Designing a Minibinder for a Fungal Rhodanese Domain

How can three helices cover a surface that mixes oily side chains with hydroxyls, charges and exposed backbone? Burying hydrocarbon helps, but buried polar groups need partners. The target here is a rhodanese domain-containing protein from Agaricomycetes incertae sedis.

Target sequence: MAQPTNPTESATAWHDAYPTPKLDIPRISAAELADLVRTKTVGVDYIVVDVRRTDFEDTFVKGAINLPAHSFYPTVSTIAAVLSRIPLVIFHCNSCSPTGRGPRAAGWYTEELERQGIPAAQSSARVLDGGIKEYSRLYRDDNELISKL

Starting binder: GAEERRRRIARRLRRRHRRALRILASFDLTPAQRRALEDMAEELDILAEGMAFEDDRLMEEFARDFRRRNEERRARRARQ

Co-folded model of the target and the binder:
């Protein structure tokens, strides 16, 4: 049944109010991110932006900021300006499916950097492959790599 | 009920927005970047209300209205 009007279902997606960004943003593995967390300085060499909203629970990457994707797009011009000297900005949601919240946020950041004239060599986005689901599966018991809520 | 859940979600979103803002404010920011971050804090407080809806249609309607009002507010501020 192709009916969008079932009383309990909505045809509207939360992101319909926002432009569709490029979604082919490069990915970084959980192991690669863990190496950054162990060896680099958050806020200088990299930063993790966790874009979960109501499902922000249980664990999060050590040092991550949480800015739900729903709030991220409307504020992306400020976020890009503030993060523009951090070379690697890593976005993720729960699982980072190809069209999910993480890839969208990474795309919006990338396009905003371009609009502001900030070259990819200075700052660029990545998507955490597998999201927090995979990272937590591997590292949930290592408090140097992950925080518990 | 539904309104009570929405208020709980909004309170949680505000707390998380404020934590993110505190971290961003700790960076070595220019005066212009710091003012932009202060404006963003006001925007995030408003967004917490609309992004707490469980119904995507209501959330989308809020987002469209927020963007329109926000664009007008930023345009007015740029003229000052």
């Amino acid at each position: 049944m192709a009916q969008p009007t079932n009383p309990t279902e909505s045809a509207t997606a939360w992101h319909d109010a926002y432009p569709t960004p490029k979604l082919d943003i490069p990915r970084i593995s959980a192991a690669e991110l863990a190496d950054l967390v162990r060896t680099k300085t958050v806020g200088v060499d990299y930063i993790v932006v966790d874009v979960r909203r109501t499902d922000f629970e249980d664990t999060f990457v050590k040092g991550a900021i949480n800015l739900p994707a729903h709030s991220f797009y409307p504020t992306v011009s400020t976020i890009a300006a503030v993060l523009s000297r951090i070379p690697l900005v890593i976005f993720h949601c729960n699982s980072c499916s190809p069209t999910g919240r993480g890839p969208r946020a990474a795309g919006w950041y990338t396009e905003e950097l371009e609009r502001q004239g900030i070259p990819a060599a200075q700052s660029s986005a990545r998507v955490l492959d597998g999201g927090i689901k995979e990272y937590s599966r591997l590292y949930r018991d290592d408090n140097e790599l992950i925080s518990k809520l | 009920g539904a309104e009570e859940r929405r208020r709980r979600i909004a309170r949680r979103l505000r707390r998380r927005h404020r934590r993110a803002l505190r971290i961003l404010a700790s960076f070595d920011l220019t005066p212009a970047q710091r003012r932009a971050l202060e404006d963003m804090a006001e925007e995030l407080d408003i967004l917490a209300e609309g992004m707490a809806f469980e119904d995507d249609r209501l959330m989308e309607e809020f987002a469209r209205d927020f963007r329109r009002r926000n664009e007008e507010r930023r345009a007015r501020r740029a003229r000052q």

The structures are predictions, and every verdict on binding is drawn from them without measurement. Each candidate is built from the current lead, initially the starting binder, and compared with it. Changed positions always belong to the binder.

1. Problem: M to L at position 40 and E to Q at position 60. M40, in helix 2, rests on target T75, T78 and I79; E60, in helix 3, meets target T12, D16 and A17. What happens? Solution: The candidate ranks higher, and both changes enter the current lead. L40 keeps the same partners, while Q60 lies against target W14 and A17. Removing a negative charge near target D16 may help, though neither change is tested alone.

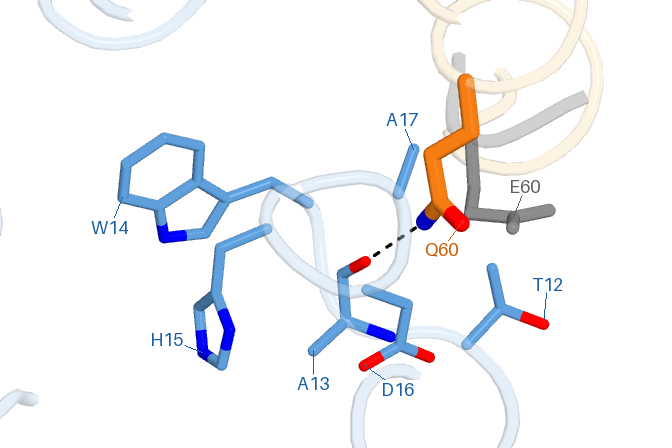
E to Q at position 60 beside target W14, D16 and A17, with the old side chain gray, the new orange and the target blue. These views use one predicted model apiece and draw its polar contacts as dashes; some don't hold up in repeat predictions, and the text doesn't count them.

2. Problem: R to E at position 16 and E to N at position 43. R16, in helix 1, touches target F56 and hydrogen-bonds to N66 and the R53 backbone; E43 hydrogen-bonds to target T78. How does this fare? Solution: Predicted binding is far worse, with no reliable placement. Reversing one charge and shortening the other side chain may disturb both patches.

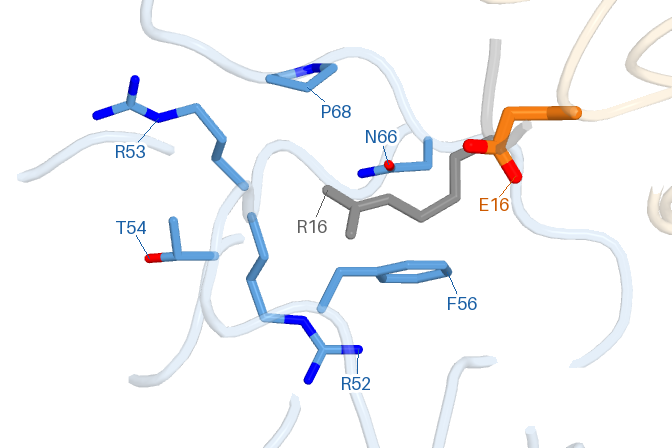
R to E at position 16, with target R53, F56 and N66.

3. Problem: R to M at position 19 and L to Y at position 40. R19 touches target F60 and bonds to the A64 backbone; L40 covers target T75, T78 and I79. What follows? Solution: The candidate ranks far lower, its pose uncertain. Tyrosine may crowd leucine's niche, and methionine cannot donate arginine's hydrogen bond.

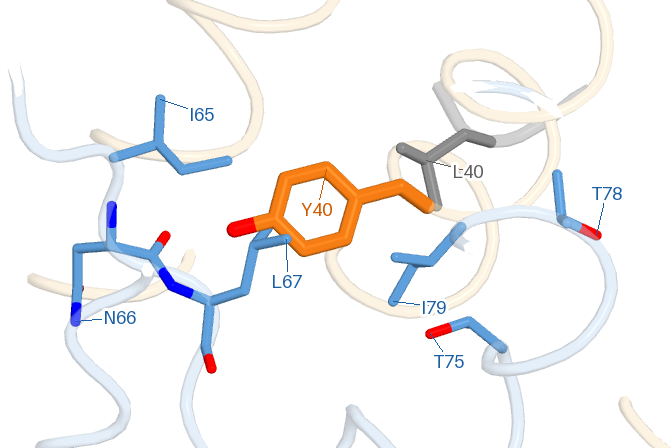
L to Y at position 40, overlaid on the earlier pose near target T75, T78 and I79.

4. Problem: Q to A at position 60 and R to K at position 64. Both old residues touch target A17, and Q60 also meets W14. Does the ranking move? Solution: It is essentially unchanged, so the lead stays. A60 only grazes its neighbors and K64 retains target A17, suggesting that glutamine's packing adds little here.

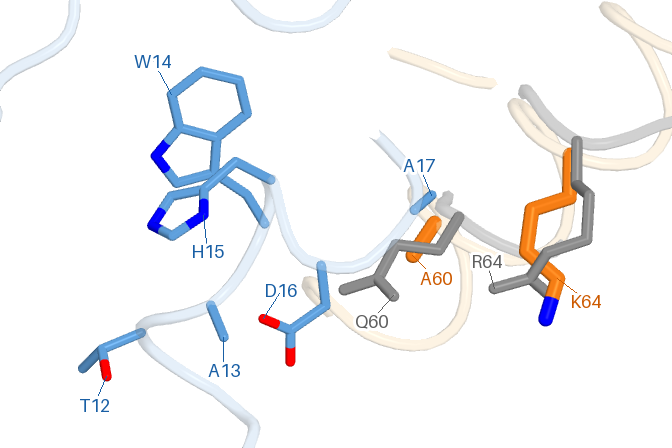
Q to A at position 60 and R to K at position 64, near target W14 and A17.

5. Problem: R to M at position 16 and R to Y at position 67. R16 engages target R53, F56 and N66; R67, in helix 3, packs and hydrogen-bonds with target Y73. What is the result? Solution: The pair is computed to be strongly unfavorable and yields no dependable pose. Lost polar contacts or a rigid ring at 67 could be responsible.

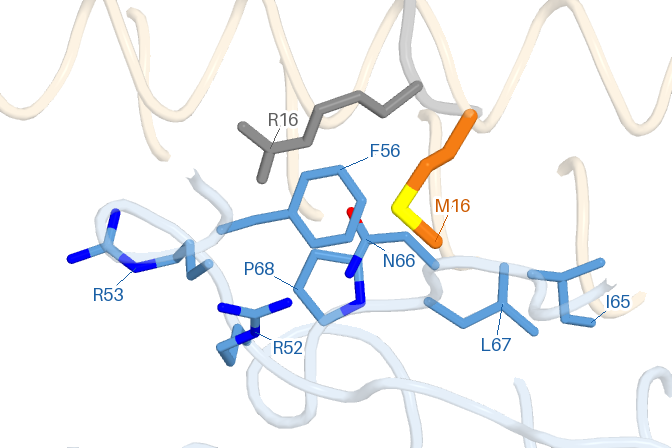
R to M at position 16, overlaid on the earlier pose beside target R53, F56 and N66.

6. Problem: L to K at position 24 and F to Y at position 27. L24 ends up against target I65 and V82, and loop residue F27 against target V42, G43 and I47. What is expected? Solution: Much worse binding is predicted, and the placement is uncertain. A charge and a hydroxyl probably lack partners in this oily patch.

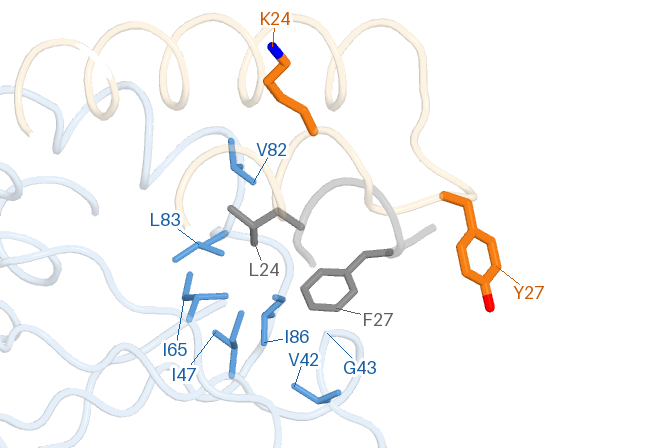
L to K at position 24 and F to Y at position 27, overlaid on the earlier pose near target I47, I65 and V82.

7. Problem: L to F at position 24 and R to W at position 74. L24 contacts target I65 and V82; R74 brushes target S77. How do the rings fare? Solution: They rank far lower. F24 adds target L67 and L83, and W74 bonds to target T78, but binder R19 and F27 each lose a partner. The added bulk may displace helix 1.

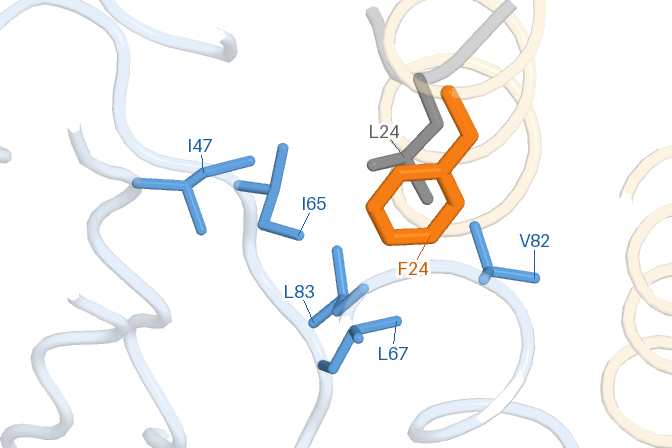
L to F at position 24 among target I65, L67, V82 and L83.

8. Problem: A to F at position 36 and L to H at position 40. Along helix 2, A36 faces target A81, and L40 spans target T75, T78 and I79. What happens? Solution: This is computed to be very unfavorable. F36 reaches target T78; H40 hydrogen-bonds there but loses T75 and I79. That bond probably cannot repay the lost packing, and F36 may crowd the helix.

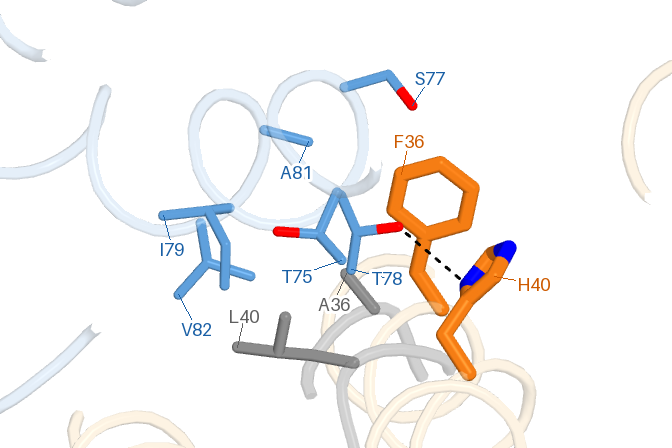
L to H at position 40 and A to F at position 36, facing target T78, I79 and A81.

9. Problem: A to S at position 63 and N to R at position 70. A63 touches target Y18, while N70 skims target P74. Better or worse? Solution: The ranking holds about level, and neither is kept. S63 hydrogen-bonds to target Y18 and R70 to the P74 backbone, perhaps merely replacing bonds to water.

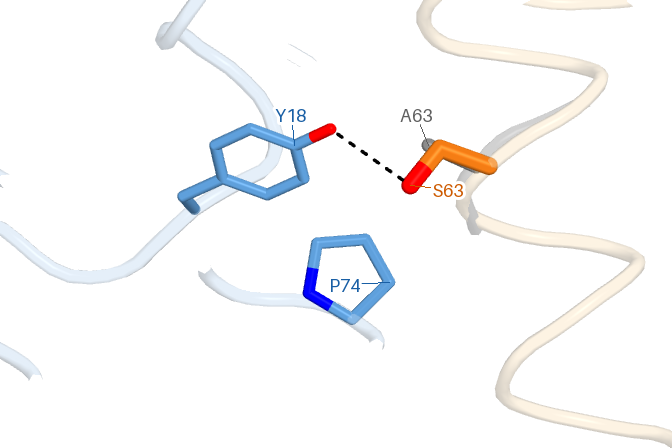
A to S at position 63, with target Y18 and P74.

10. Problem: I to T at position 23 and Q to P at position 60. I23 leans on target I65, and Q60 on target W14 and A17. What results? Solution: The candidate is predicted to bind worse. T23 still meets I65, P60 keeps only A17, and binder R19 loses its contacts. Threonine offers less hydrocarbon, and proline may distort helix 3.

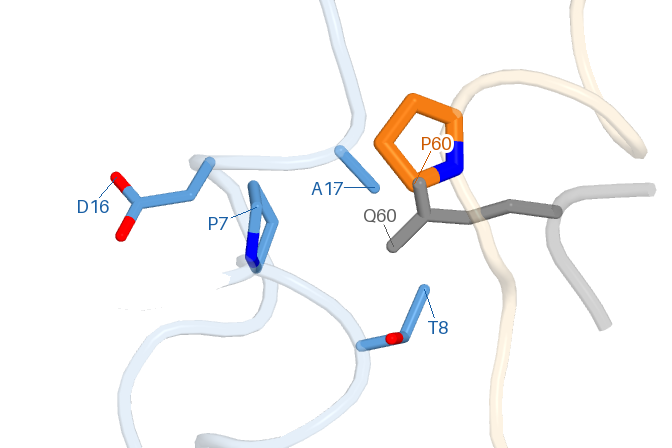
Q to P at position 60 near target D16 and A17, with the old binder overlaid on the new pose.

11. Problem: F to E at position 27 and Q to M at position 60. F27 covers target V42, G43 and I47; Q60 meets target W14 and A17. Where does this rank? Solution: It ranks far lower, without a credible pose. A carboxylate in the nonpolar patch is the likelier cause, since position 60 tolerated alanine.

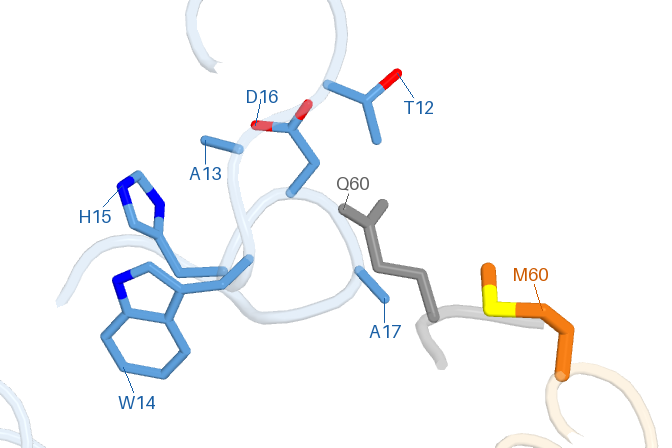
Q to M at position 60, overlaid on the earlier pose beside target W14 and A17.

12. Problem: F to H at position 53 and Q to N at position 60. Loop residue F53 grazes target R53, and Q60 touches target W14 and A17. What is the effect? Solution: Predicted binding is comparable, so the lead remains. H53 bonds through its backbone to target R53, and N60 to the target A13 and A17 backbone. Packing lost at binder A36 and M51 may offset this.

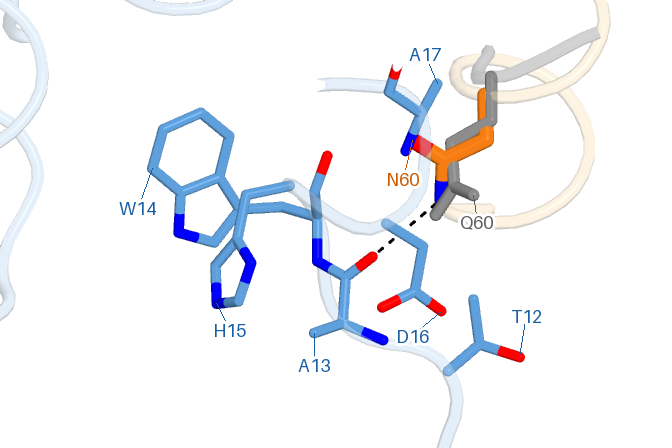
Q to N at position 60 beside target A13, D16 and A17.

13. Problem: L to F at position 47 and A to R at position 63. L47 rests on target S71 and P74, and A63 on target Y18. What follows? Solution: The pair is computed to be unfavorable. F47 adds target H70 and R63 bonds to the target W14 backbone, but binder M51, D56 and Q60 lose contacts. The larger residues may prop the surfaces apart.

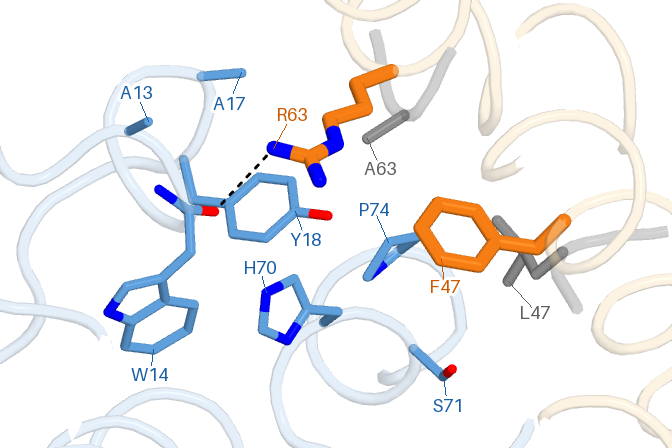
L to F at position 47 and A to R at position 63, with target W14, Y18, H70 and S71.

14. Problem: A to V at position 36 and F to M at position 66. A36 touches target A81; F66 lies on target P74 and T75. How does this compare? Solution: It ranks much lower. V36 shifts to target T78, M66 loses T75, and binder R74 nears the like-charged target R115. Branched valine may fit this helical contact poorly, while methionine lacks the ring's broad face.

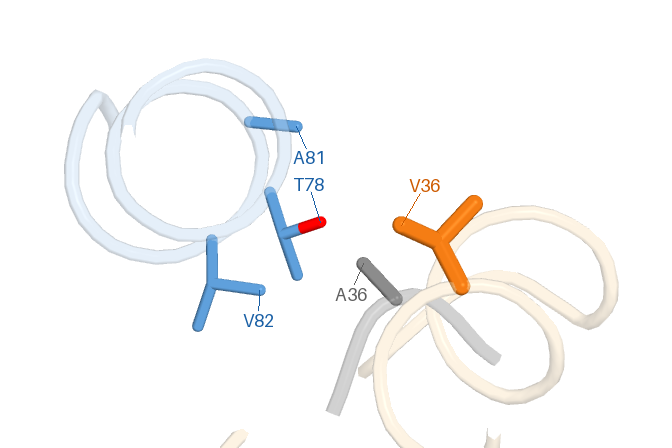
A to V at position 36, facing target T78, A81 and V82.

15. Problem: F to W at position 27 and A to P at position 36. F27 sits on target V42, G43 and I47, and A36 on target A81. What is predicted? Solution: Binding is predicted to be far worse, with no settled pose. Tryptophan may overfill the patch, or proline may kink helix 2.

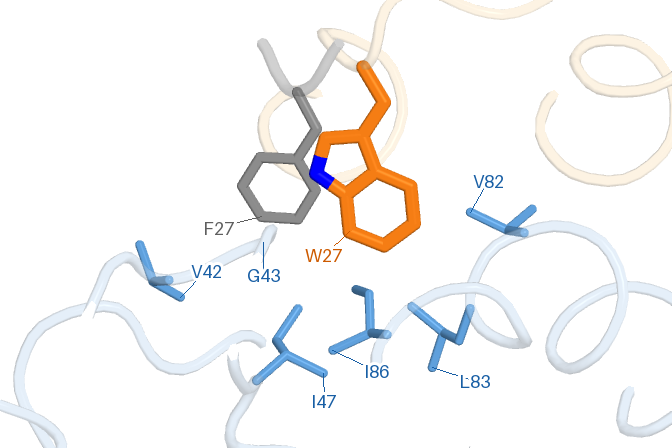
F to W at position 27, overlaid on the earlier pose near target V42, G43 and I47.

16. Problem: R to N at position 16 and R to M at position 67. R16 engages target R53, F56 and N66, and R67 target Y73. What happens? Solution: The candidate is predicted to bind better and becomes the current lead. N16 retains F56, while M67 spreads over target Y18, Y73 and P74. Binder R12 now bonds to the target T54 backbone, and Q60 engages its loop more closely. Flexible hydrocarbon plausibly suits those rings, though credit is shared. Evidently, neither arginine's hydrogen bonds were essential.

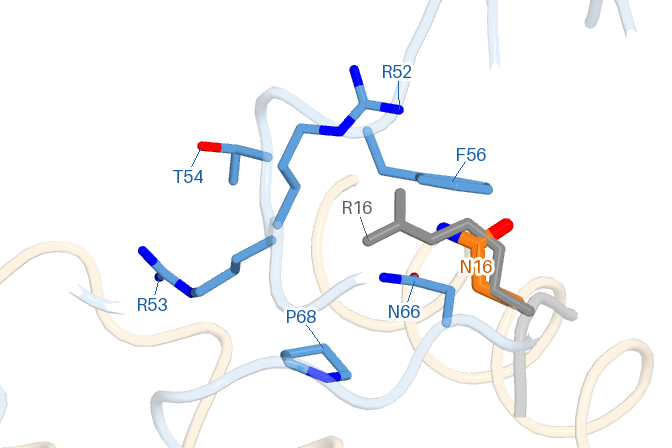
R to N at position 16, with target R53, T54, F56 and N66.

17. Problem: Q to W at position 60 and M to F at position 67. Q60 now hydrogen-bonds to target Y18 and the backbone of W14, D16 and A17; M67 covers target Y18, Y73 and P74. How does this fare? Solution: It ranks lower. Both rings meet the target's N-terminal tail, including P4, while Q60's bonds and the Y18 packing disappear. A probably mobile tail seems a poor substitute.

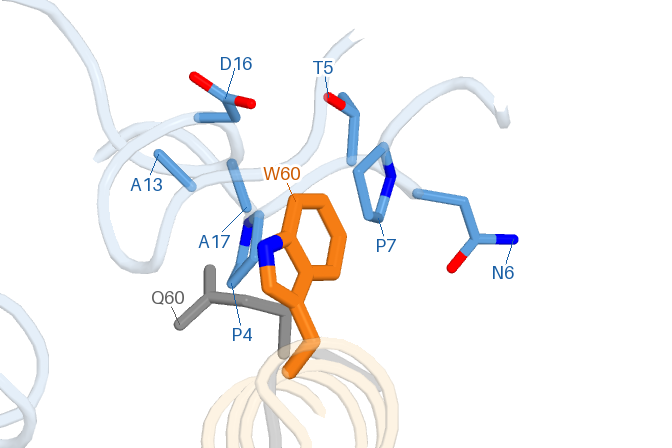
Q to W at position 60, with target P4, N6, P7 and A17.

18. Problem: D to F at position 56 and R to W at position 64. In helix 3, D56 touches target A13 and W14, and R64 target A17. What is the outcome? Solution: The computed difference is negligible, and neither is kept. F56 retains the same partners, W64 turns toward target P4, T5 and N6, and binder Q60 loses bonds to D16 and Y18. Gains and losses may cancel.

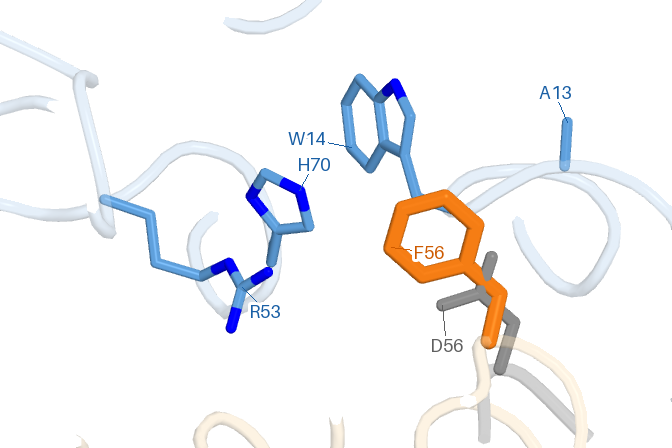
D to F at position 56 beside target A13 and W14.

The best design is candidate 16, carrying L40, Q60, N16 and M67. It ranks far above the start, with a confidently predicted interface.

Final binder: GAEERRRRIARRLRRNHRRALRILASFDLTPAQRRALEDLAEELDILAEGMAFEDDRLMQEFARDFMRRNEERRARRARQ

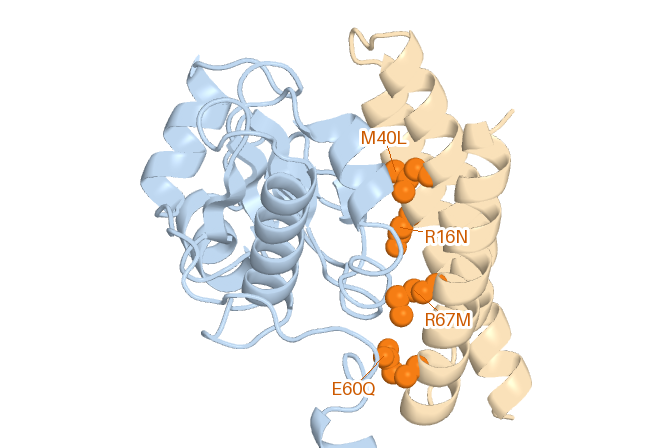
The final complex, with the target pale blue, the binder pale orange and side chains differing from the start as orange spheres.

What does this target want? Since changes came in pairs, individual preferences are inferences. The predictions favor closely fitted nonpolar residues: binder I23, L24 and F27 over the patch around target I47, I65 and V82; small A36 against target A81; and L40 on target T75, T78 and I79. Binder L47, F66 and flexible M67 cover the surface around target S71, Y73 and P74.

At the edges, they favor neutral amides at binder positions 16 and 60, although alanine also serves at 60, and a small residue at 63. Positions 53, 56, 64 and 70 appear tolerant. They disfavor polar groups or larger rings at 24, 27 and 40, extra bulk at 36, prolines within helices, and added contacts that cost the existing fit.